# Designing a minibinder against an Oceanihabitans sediminis DUF3124 protein

The target was a DUF3124 domain-containing protein from Oceanihabitans sediminis.

Target sequence: MKKVFFILFSFLLVFACDDKTKQENLPSTNLQSVKLKKKLSDSLLTGSTYLSVYSQVYSTTEHKTNDLTATVSIRNLNKRDTVYVTKANYFDTKGDLVKSYIKEPIFVKPLQTIEIIIDEKDATGGTGAKFVFDWSAAKNVQAPYFEAIMVTTYGQQGLSFTTQGIPITE

Starting 86-residue minibinder: DEGISFEFEKEDEFTDDDGNQVYLIRITQTKDGREVIVLAEVTRLKDDPNNYKIILLIVDAKNIDLEDLAKGLFLFLSQEFGFPLQ

The predicted pose of the binder on its target:
């Protein structure tokens, strides 16, 4: 839920003392501000990635589809650097937004995988769904890698296949 | 200002390949009922623990009080992890 309860307790003690009644001109506070500005030397680069997703595929005719489970993965390829994902928006075949899976920025630790599962019973995306991801990384850090695997187990024959993210250039 | 508050949470941490400790901190600014998220990655150097690096991800820079965020972040790091106040 909201983390306000736990963090607010710690936070209010600090801020209630400094920001509410007294002002600046605290020597240690000014020194901390200068030091932080000197340590913020790197700018983050941003990018967007398109990932094809199939909640359904056509089978024998244009009138028949099979429903799929899609596992969408966000993968940090870097061994030592964190990357960030700021949005993950899922669109249907018509290009209409179905759901925003990531609305607030998140960390993706070195070599971490974060998964989003689109259940077989969720056919809202159709045959031409996609994710659009917005992400950030420091200069010279590899962009996150996005992959989807679609799976179904009809009858005695399973179907599985993957798609890979493609950068959106502007 | 009574309409602005900051919340700091260590979401995760890890040790990098060089042995440095890295803290992943979510910062929530609430101003006039609106929340803005900033992410901070703080690396404390193994061989010089009084030297550290901070990377901020700021999506909505126009609505962030960076100076007060920095003051709060330094206090949080000092109180929770023993960072020096230099």
């Amino acid at each position: 839920m909201k983390k306000v309860f736990f963090i607010l307790f710690s936070f209010l003690l600090v801020f209630a003392c400094d920001d509410k009644t007294k002002q600046e001109n605290l020597p240690s506070t000014n020194l901390q501000s200068v030091k932080l500005k000197k340590k913020l030397s790197d700018s983050l680069l941003t990018g967007s990635t398109y990932l094809s997703v199939y909640s359904q595929v056509y089978s024998t005719t244009e009138h028949k589809t099979n429903d799929l489970t899609a596992t969408v993965s966000i993968r940090n390829l870097n061994k030592r650097d964190t990357v960030y994902v700021t949005k993950a928006n899922y669109f249907d075949t018509k290009g209409d937004l179905v759901k925003s899976y990531i609305k607030e920025p998140i960390f993706v630790k070195p070599l971490q995988t974060i998964e989003i599962i689109i259940d077989e019973k969720d056919a809202t995306g159709g045959t031409g769904a996609k994710f659009v991801f917005d992400w950030s990384a420091a200069k010279n850090v590899q962009a996150p890698y996005f992959e989807a695997i679609m799976v179904t187990t009809y009858g005695q024959q399973g179907l599985s296949f993957t798609t890979q993210g493609i950068p959106i250039t502007e | 200002d009574e309409g602005i508050s900051f919340e700091f949470e260590k979401e995760d941490e890890f040790t990098d390949d060089d042995g440095n400790q890295v803290y992943l901190i979510r910062i929530t600014q609430t101003k006039d009922g609106r929340e803005v998220i900033v992410l901070a990655e703080v690396t404390r150097l193994k061989d010089d623990p009084n030297n550290y690096k901070i990377i901020l991800l700021i999506v909505d820079a126009k609505n962030i009080d960076l100076e007060d965020l920095a003051k709060g972040l330094f206090l949080f790091l000092s109180q929770e992890f023993g960072f020096p106040l230099q």

The target's site centred on a hydrophobic patch at P105, I106 and F107, bordered by T82, Y84 and the charged R80, E104 and K109. The binder's strands covered this patch and reached target L36, L40 and L44.

All structures and outcomes below were computed predictions, untested by experiment. Each trial changed binder residues in the baseline, the best design up to that point.

## Trial 1

D18→E + L39→S, when placed in the baseline, shifted predicted binding very unfavorably, and the starting design was kept. Binder L39, on strand 3, had rested against target P105, I106 and F107, while binder loop residue D18 had formed a salt bridge with target R80. The variant could not be placed reliably. Glutamate preserved the charge, so a small, polar serine facing the hydrophobic patch seemed the likelier cause.

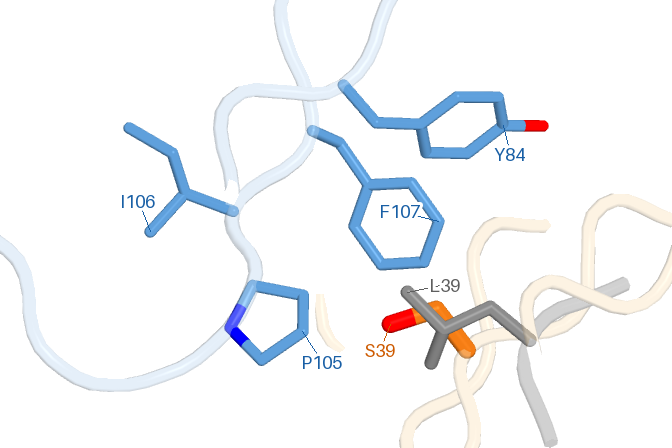
Binder L39→S near target Y84, P105, I106 and F107, with the old side chain gray, the new one orange and target residues blue. The close-ups each come from a single predicted structure, whose polar contacts are dashed; the discussion ignores those that don't recur across predictions.

## Trial 2

With E41→D + Q86→N introduced, the modelled affinity rose, and both changes entered the baseline. On strand 3, binder E41 had hydrogen-bonded to target T82 and Y84. D41 kept only the Y84 bond but also packed against that tyrosine, suggesting that the shorter acid fitted more closely. The binder's terminal residue 86 only grazed the target in either form. The pose shifted, breaking the salt bridge between binder R26 and target E104.

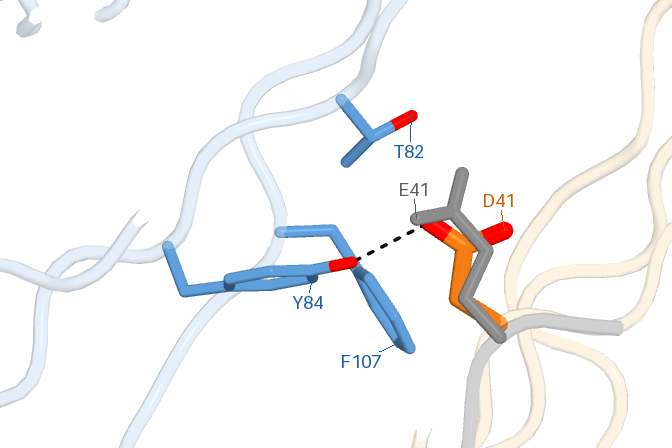
Binder E41→D beside target T82, Y84 and F107.

## Trial 3

The R26→F + A40→Y variant's computed affinity sank far below the baseline, and it was discarded. Binder R26, on strand 2, had hydrogen-bonded to the backbone of target P105, and binder A40, on strand 3, had brushed target F107. No dependable pose emerged. A phenylalanine side chain cannot donate that bond, and tyrosine may have been too bulky for the alanine's space.

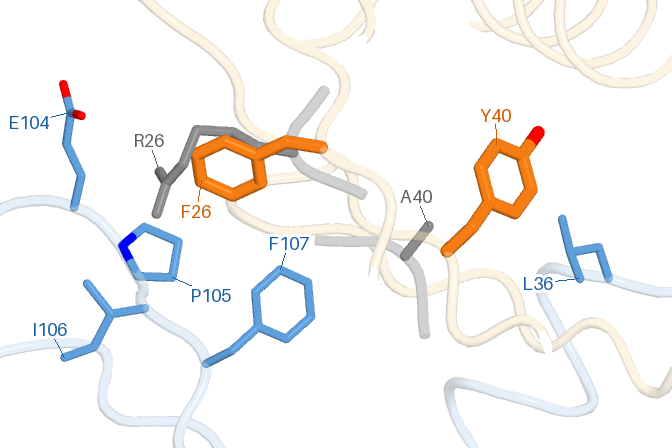
Binder R26→F + A40→Y, overlaid on the earlier pose, with target L36 and E104 to F107.

## Trial 4

Predicted affinity for the I4→L + I55→W variant went down, so the baseline stood. On strand 4, binder I55 had lain against target L44, whereas the tryptophan met target K39. In the shifted pose, binder D41 and V59 lost their packing on target Y84 and T86 respectively, although other contacts formed. The large ring may have displaced the sheet. Binder loop position 4 lost only a faint contact with target F6.

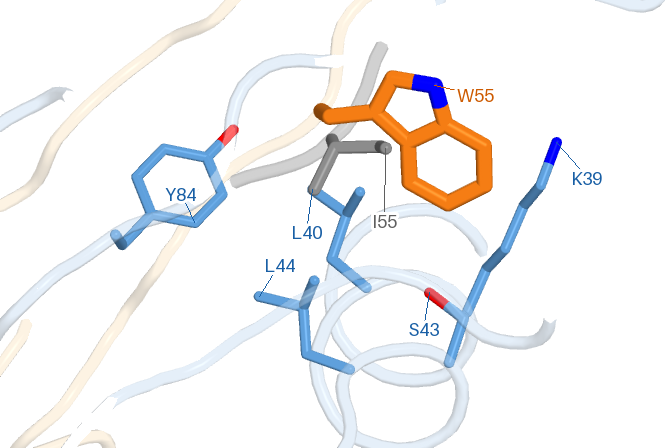
Binder I55→W among target K39, L40, S43, L44 and Y84.

## Trial 5

Per the model, R26→W + A40→V + F74→H + P84→L severely impaired recognition of the target, and none was kept. Binder F74, in the helix, and P84, in a loop, had lacked stable target contacts, and the variant had no trustworthy pose. As in trial 3, an aromatic ring replaced the arginine that bonded to target P105. Binder A40 changed both times too, so the loss could not be assigned to R26 alone.

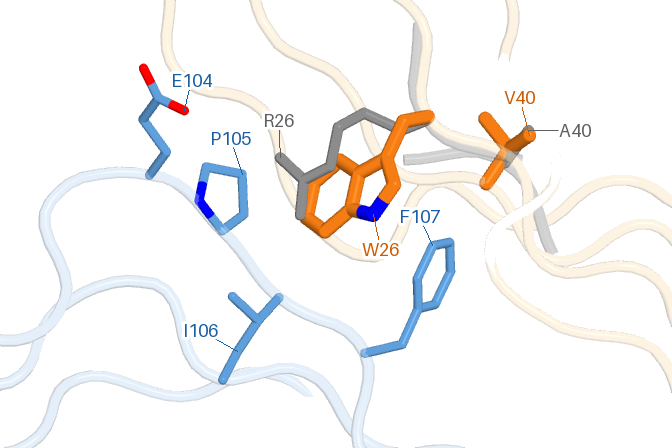
Binder R26→W + A40→V, overlaid on the earlier pose, with target E104 to F107.

## Trial 6

E9→D + D41→E, when placed in the baseline, shifted predicted binding unfavorably and was dropped. Binder position 9, on strand 1, made no lasting target contact either way. Binder E41 again hydrogen-bonded to target T82 and Y84 but gave up the packing on Y84. Together with trial 2, this suggested that a close fit against the tyrosine mattered more than the extra bond.

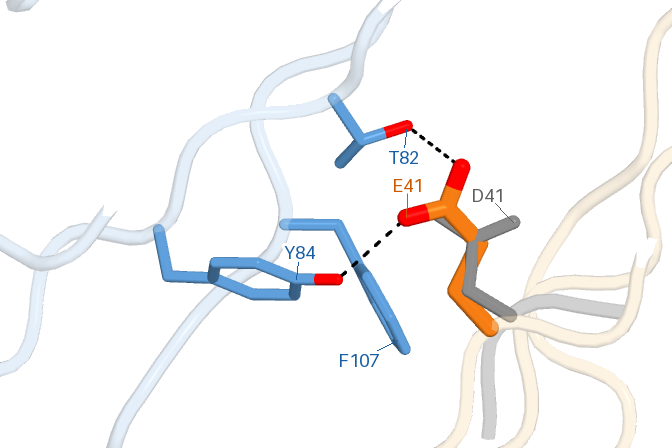
Binder D41→E beside target T82, Y84 and F107.

## Trial 7

With F8→Y + E9→R + D41→K + E80→L introduced, the modelled affinity fell, leaving the baseline unchanged. Of these binder positions, only 41 steadily engaged the target. Lysine there leaned on target T82 and abandoned Y84, and its positive charge may have been unwelcome near target R80. Binder R26 regained its salt bridge with target E104, which was evidently not enough to compensate.

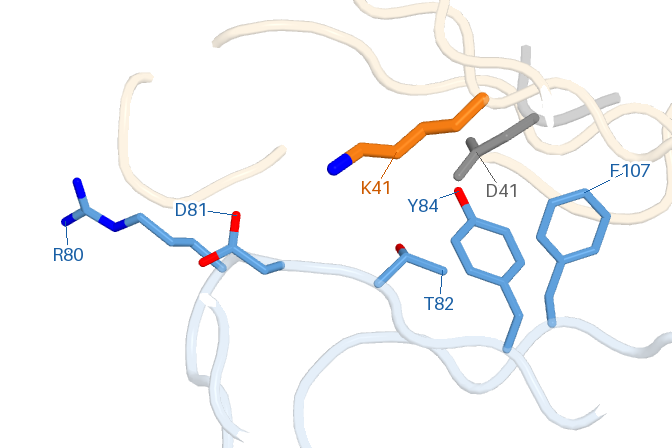
Binder D41→K with target R80, D81, T82, Y84 and F107.

## Trial 8

The D17→E + L57→V + A70→I + F74→L variant's computed affinity rose above the baseline, and all four changes were carried forward. Binder loop residue D17 had merely rested on target R80, whereas the longer E17 formed a salt bridge with it. On strand 4, binder V57 retained target Y84 but released L44. In the binder's helix, I70 grazed target L36 and L74 had no stable partner. The pose also shifted, bringing binder V59 onto target P105. No single change could be credited.

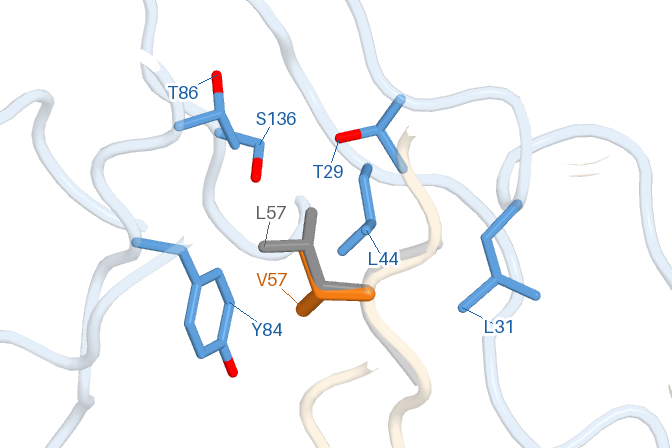
Binder L57→V near target L44, Y84 and T86, with the old binder overlaid on the new pose.

## Trial 9

Predicted affinity for the E9→D + L56→K variant went down sharply, and it was rejected. Binder L56, on strand 4, had only brushed target L44, and binder E9 had no steady partner, so lost contacts hardly explained the absence of a reliable pose. E9→D had accompanied a milder loss in trial 6, which pointed toward the lysine, perhaps because it put a charge in a hydrophobic strand.

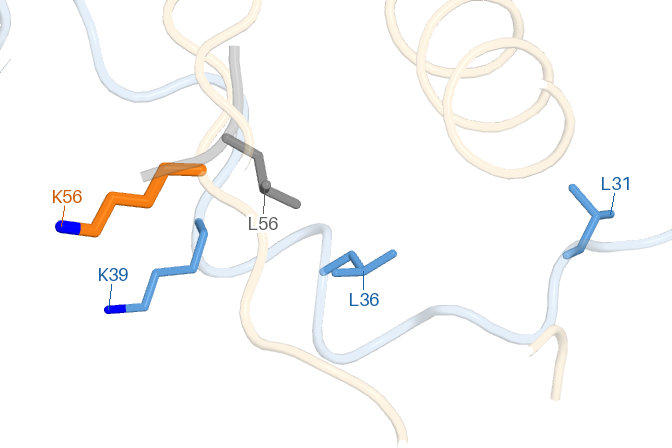
Binder L56→K with target L31, L36 and K39.

## Trial 10

Per the model, E9→D + D12→L + F14→M + L39→Q greatly impaired recognition of the target, so the baseline was retained. On strand 1, binder D12 had formed a salt bridge with target K109, and binder F14 had covered target K109 and P110. The variant could not be positioned with confidence. Removing the acid may have contributed, as may a second polar replacement for binder L39 over the hydrophobic patch.

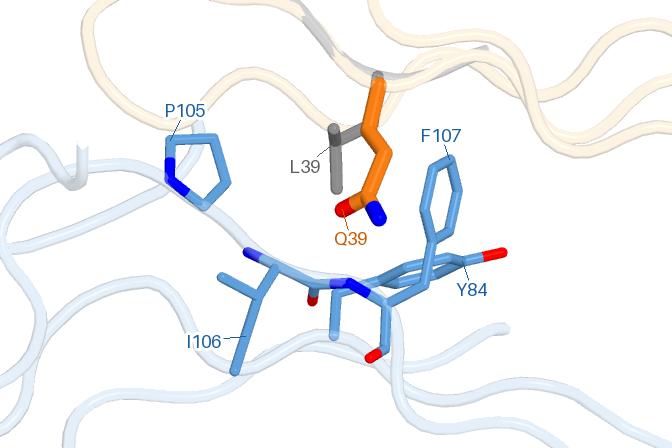
Binder L39→Q, overlaid on the earlier pose, with target Y84, P105, I106 and F107.

## Trial 11

I4→W + I58→Q, when placed in the baseline, shifted predicted binding unfavorably and was set aside. Neither binder loop residue had held a stable target contact, and the tryptophan only skimmed target E24. The effect was probably indirect: the pose moved, separating binder V59 from target P105 and bringing binder E35 near the like-charged target E104.

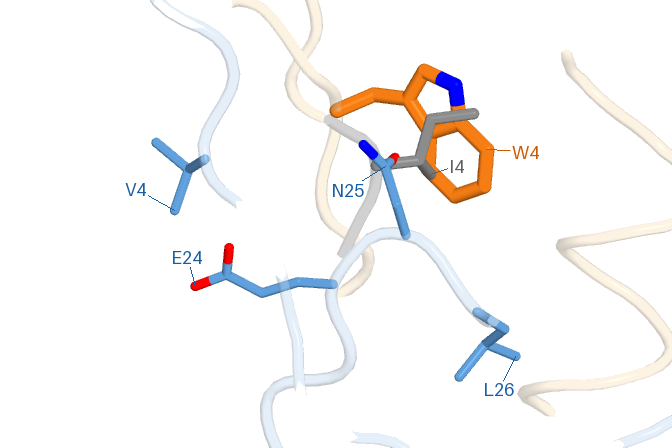
Binder I4→W with target V4, E24, N25 and L26.

## Trial 12

With F8→I + L24→Y + I25→V + V57→P introduced, the modelled affinity fell steeply, and the baseline stayed. On strand 2, binder Y24 kept the leucine's packing on target T82, F107 and K109 and added a hydrogen bond to T82. Binder I8 and V25 made only glancing contacts. Binder P57 met target L44 and Y84, but proline lacks a backbone NH and may have distorted strand 4. Elsewhere, binder D12, F14 and V59 lost packing on target K109, P110 and T86 respectively.

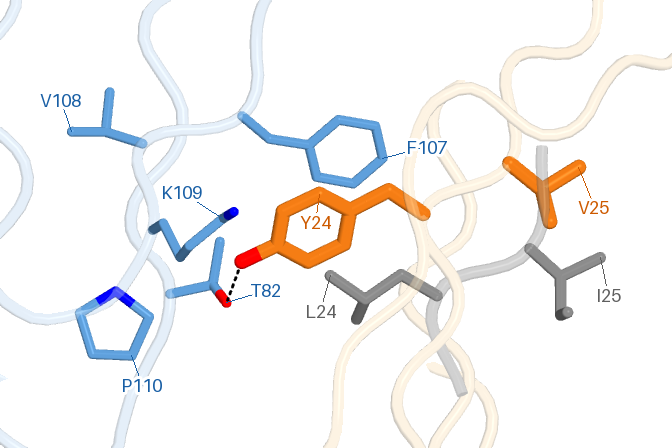
Binder L24→Y + I25→V with target T82 and F107 to P110.

## Trial 13

The N51→D + Y52→P variant's computed affinity climbed above the baseline, which it replaced. These binder loop positions offered little direct contact, with only D51 grazing target K39. However, the pose shifted so that binder I54, L56 and I70 settled on target L36, L40 and S33 respectively. Proline may have stiffened the loop before strand 4 in a useful shape, or the new acid may have been drawn toward the lysine.

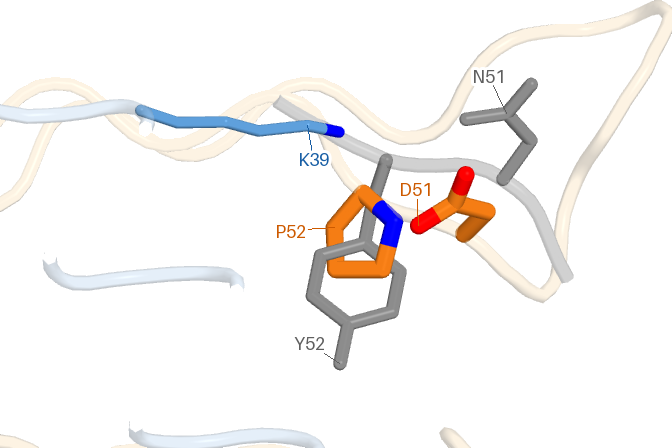
Binder N51→D + Y52→P near target K39, with the old binder overlaid on the new pose.

## Trial 14

Predicted affinity for the I4→M + D41→K variant went far down, and neither change was adopted. Binder position 4 had no persistent contact before or after. As in trial 7, binder K41 traded the hydrogen bond and packing at target Y84 for packing on T82, strengthening the inference that this position preferred a short acid.

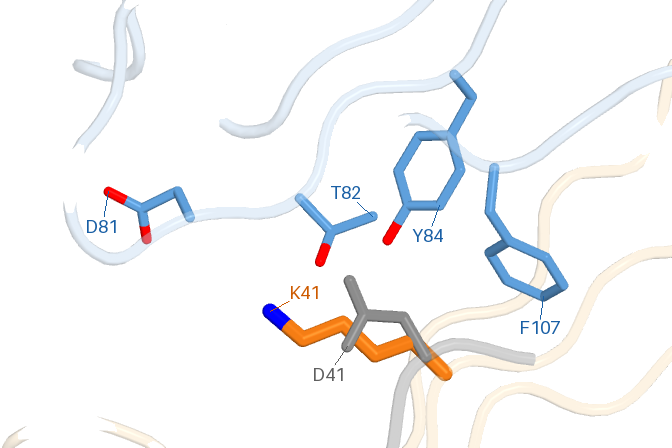
Binder D41→K with target D81, T82, Y84 and F107.

## Trial 15

Per the model, F6→I + L56→F + K71→V + L85→I impaired recognition of the target, and the baseline was kept. Binder F56 lay against target L40, as the leucine had. Binder helix position 71 lost a light contact with target N30, binder I85 still brushed target Q32, and binder position 6 remained unengaged. The pose shifted, but these small contact differences did not explain the decline.

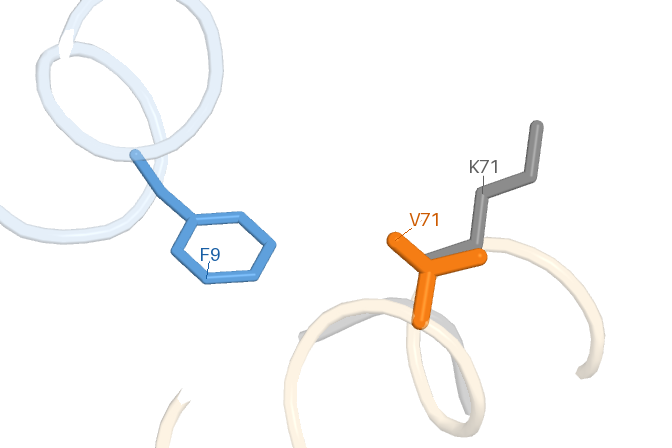
Binder K71→V near target F9, with the old binder overlaid on the new pose.

## Trial 16

E2→T + E17→D, when placed in the baseline, left predicted binding about where it was, and the pair was not adopted. Binder position 2 had no stable partner. The shorter binder D17 lost the salt bridge to target R80, while binder K71 gained a hydrogen bond to target N30. Either that bridge contributed little or the new bond offset its loss.

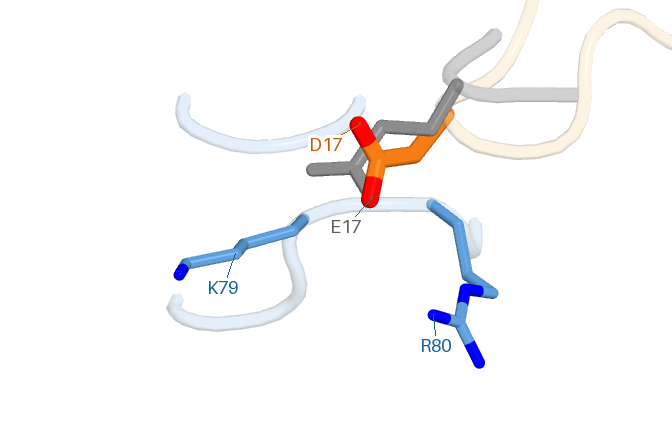
Binder E17→D beside target K79 and R80.

## Trial 17

With I54→A + I70→P introduced, the modelled affinity fell greatly, and the variant was discarded. Binder A54, on strand 4, still packed against target L36. Binder I70 had lain across target S33, L36 and K37, but the proline held none of them, and the binder adopted a different pose. Proline probably disturbed the binder's helix, although the smaller alanine may also have contributed.

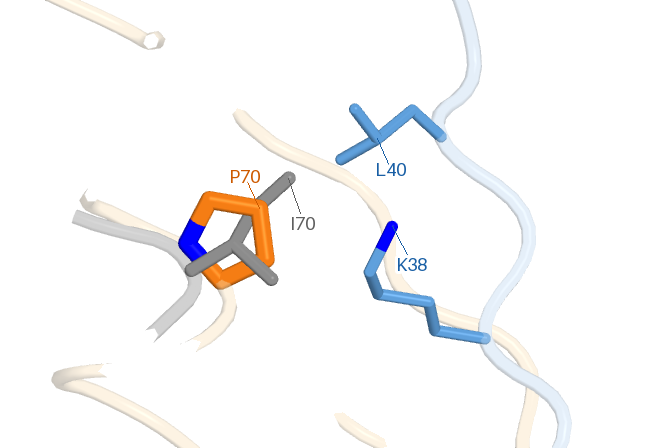
Binder I70→P near target K38 and L40, with the old binder overlaid on the new pose.

## The resulting design

The best design came from trial 13 and was predicted to bind far better than the start. It carried D17→E + E41→D + N51→D + Y52→P + L57→V + A70→I + F74→L + Q86→N.

Final sequence: DEGISFEFEKEDEFTDEDGNQVYLIRITQTKDGREVIVLADVTRLKDDPNDPKIILVIVDAKNIDLEDLIKGLLLFLSQEFGFPLN

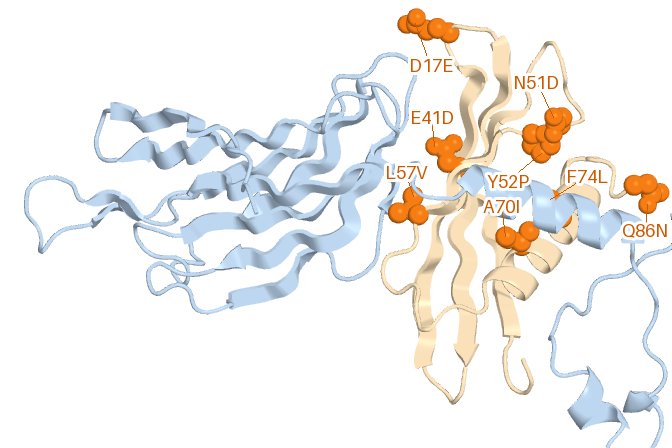
The whole final complex, with the target pale blue, the binder pale orange and side chains that differ from the start as orange spheres.

## What this target wants from a binder

The predictions favored a hydrophobic sheet face, with binder L39 on target P105, I106 and F107, flanked by binder L24 and I37. Aliphatic side chains at binder positions 54 to 57 covered target L36, L40, L44 and Y84, and binder I70 lay against the target's helix. That helix was better engaged with D51 and P52 together in the binder's loop.

At the rim, the clearest preference was for aspartate at binder position 41, against target Y84. The favored designs also kept binder R26 bonded to the backbone of target P105, the acidic D12 and aromatic F14 beside target K109, and loop acids near target R80, though these were never varied alone.

The predictions argued against polar residues at binder position 39, lysine at 41 or 56, tryptophan at 55, aromatics at 26 combined with larger residues at 40, and proline within strand 4 or the helix. Each of these cautions was inferred from variants carrying several changes.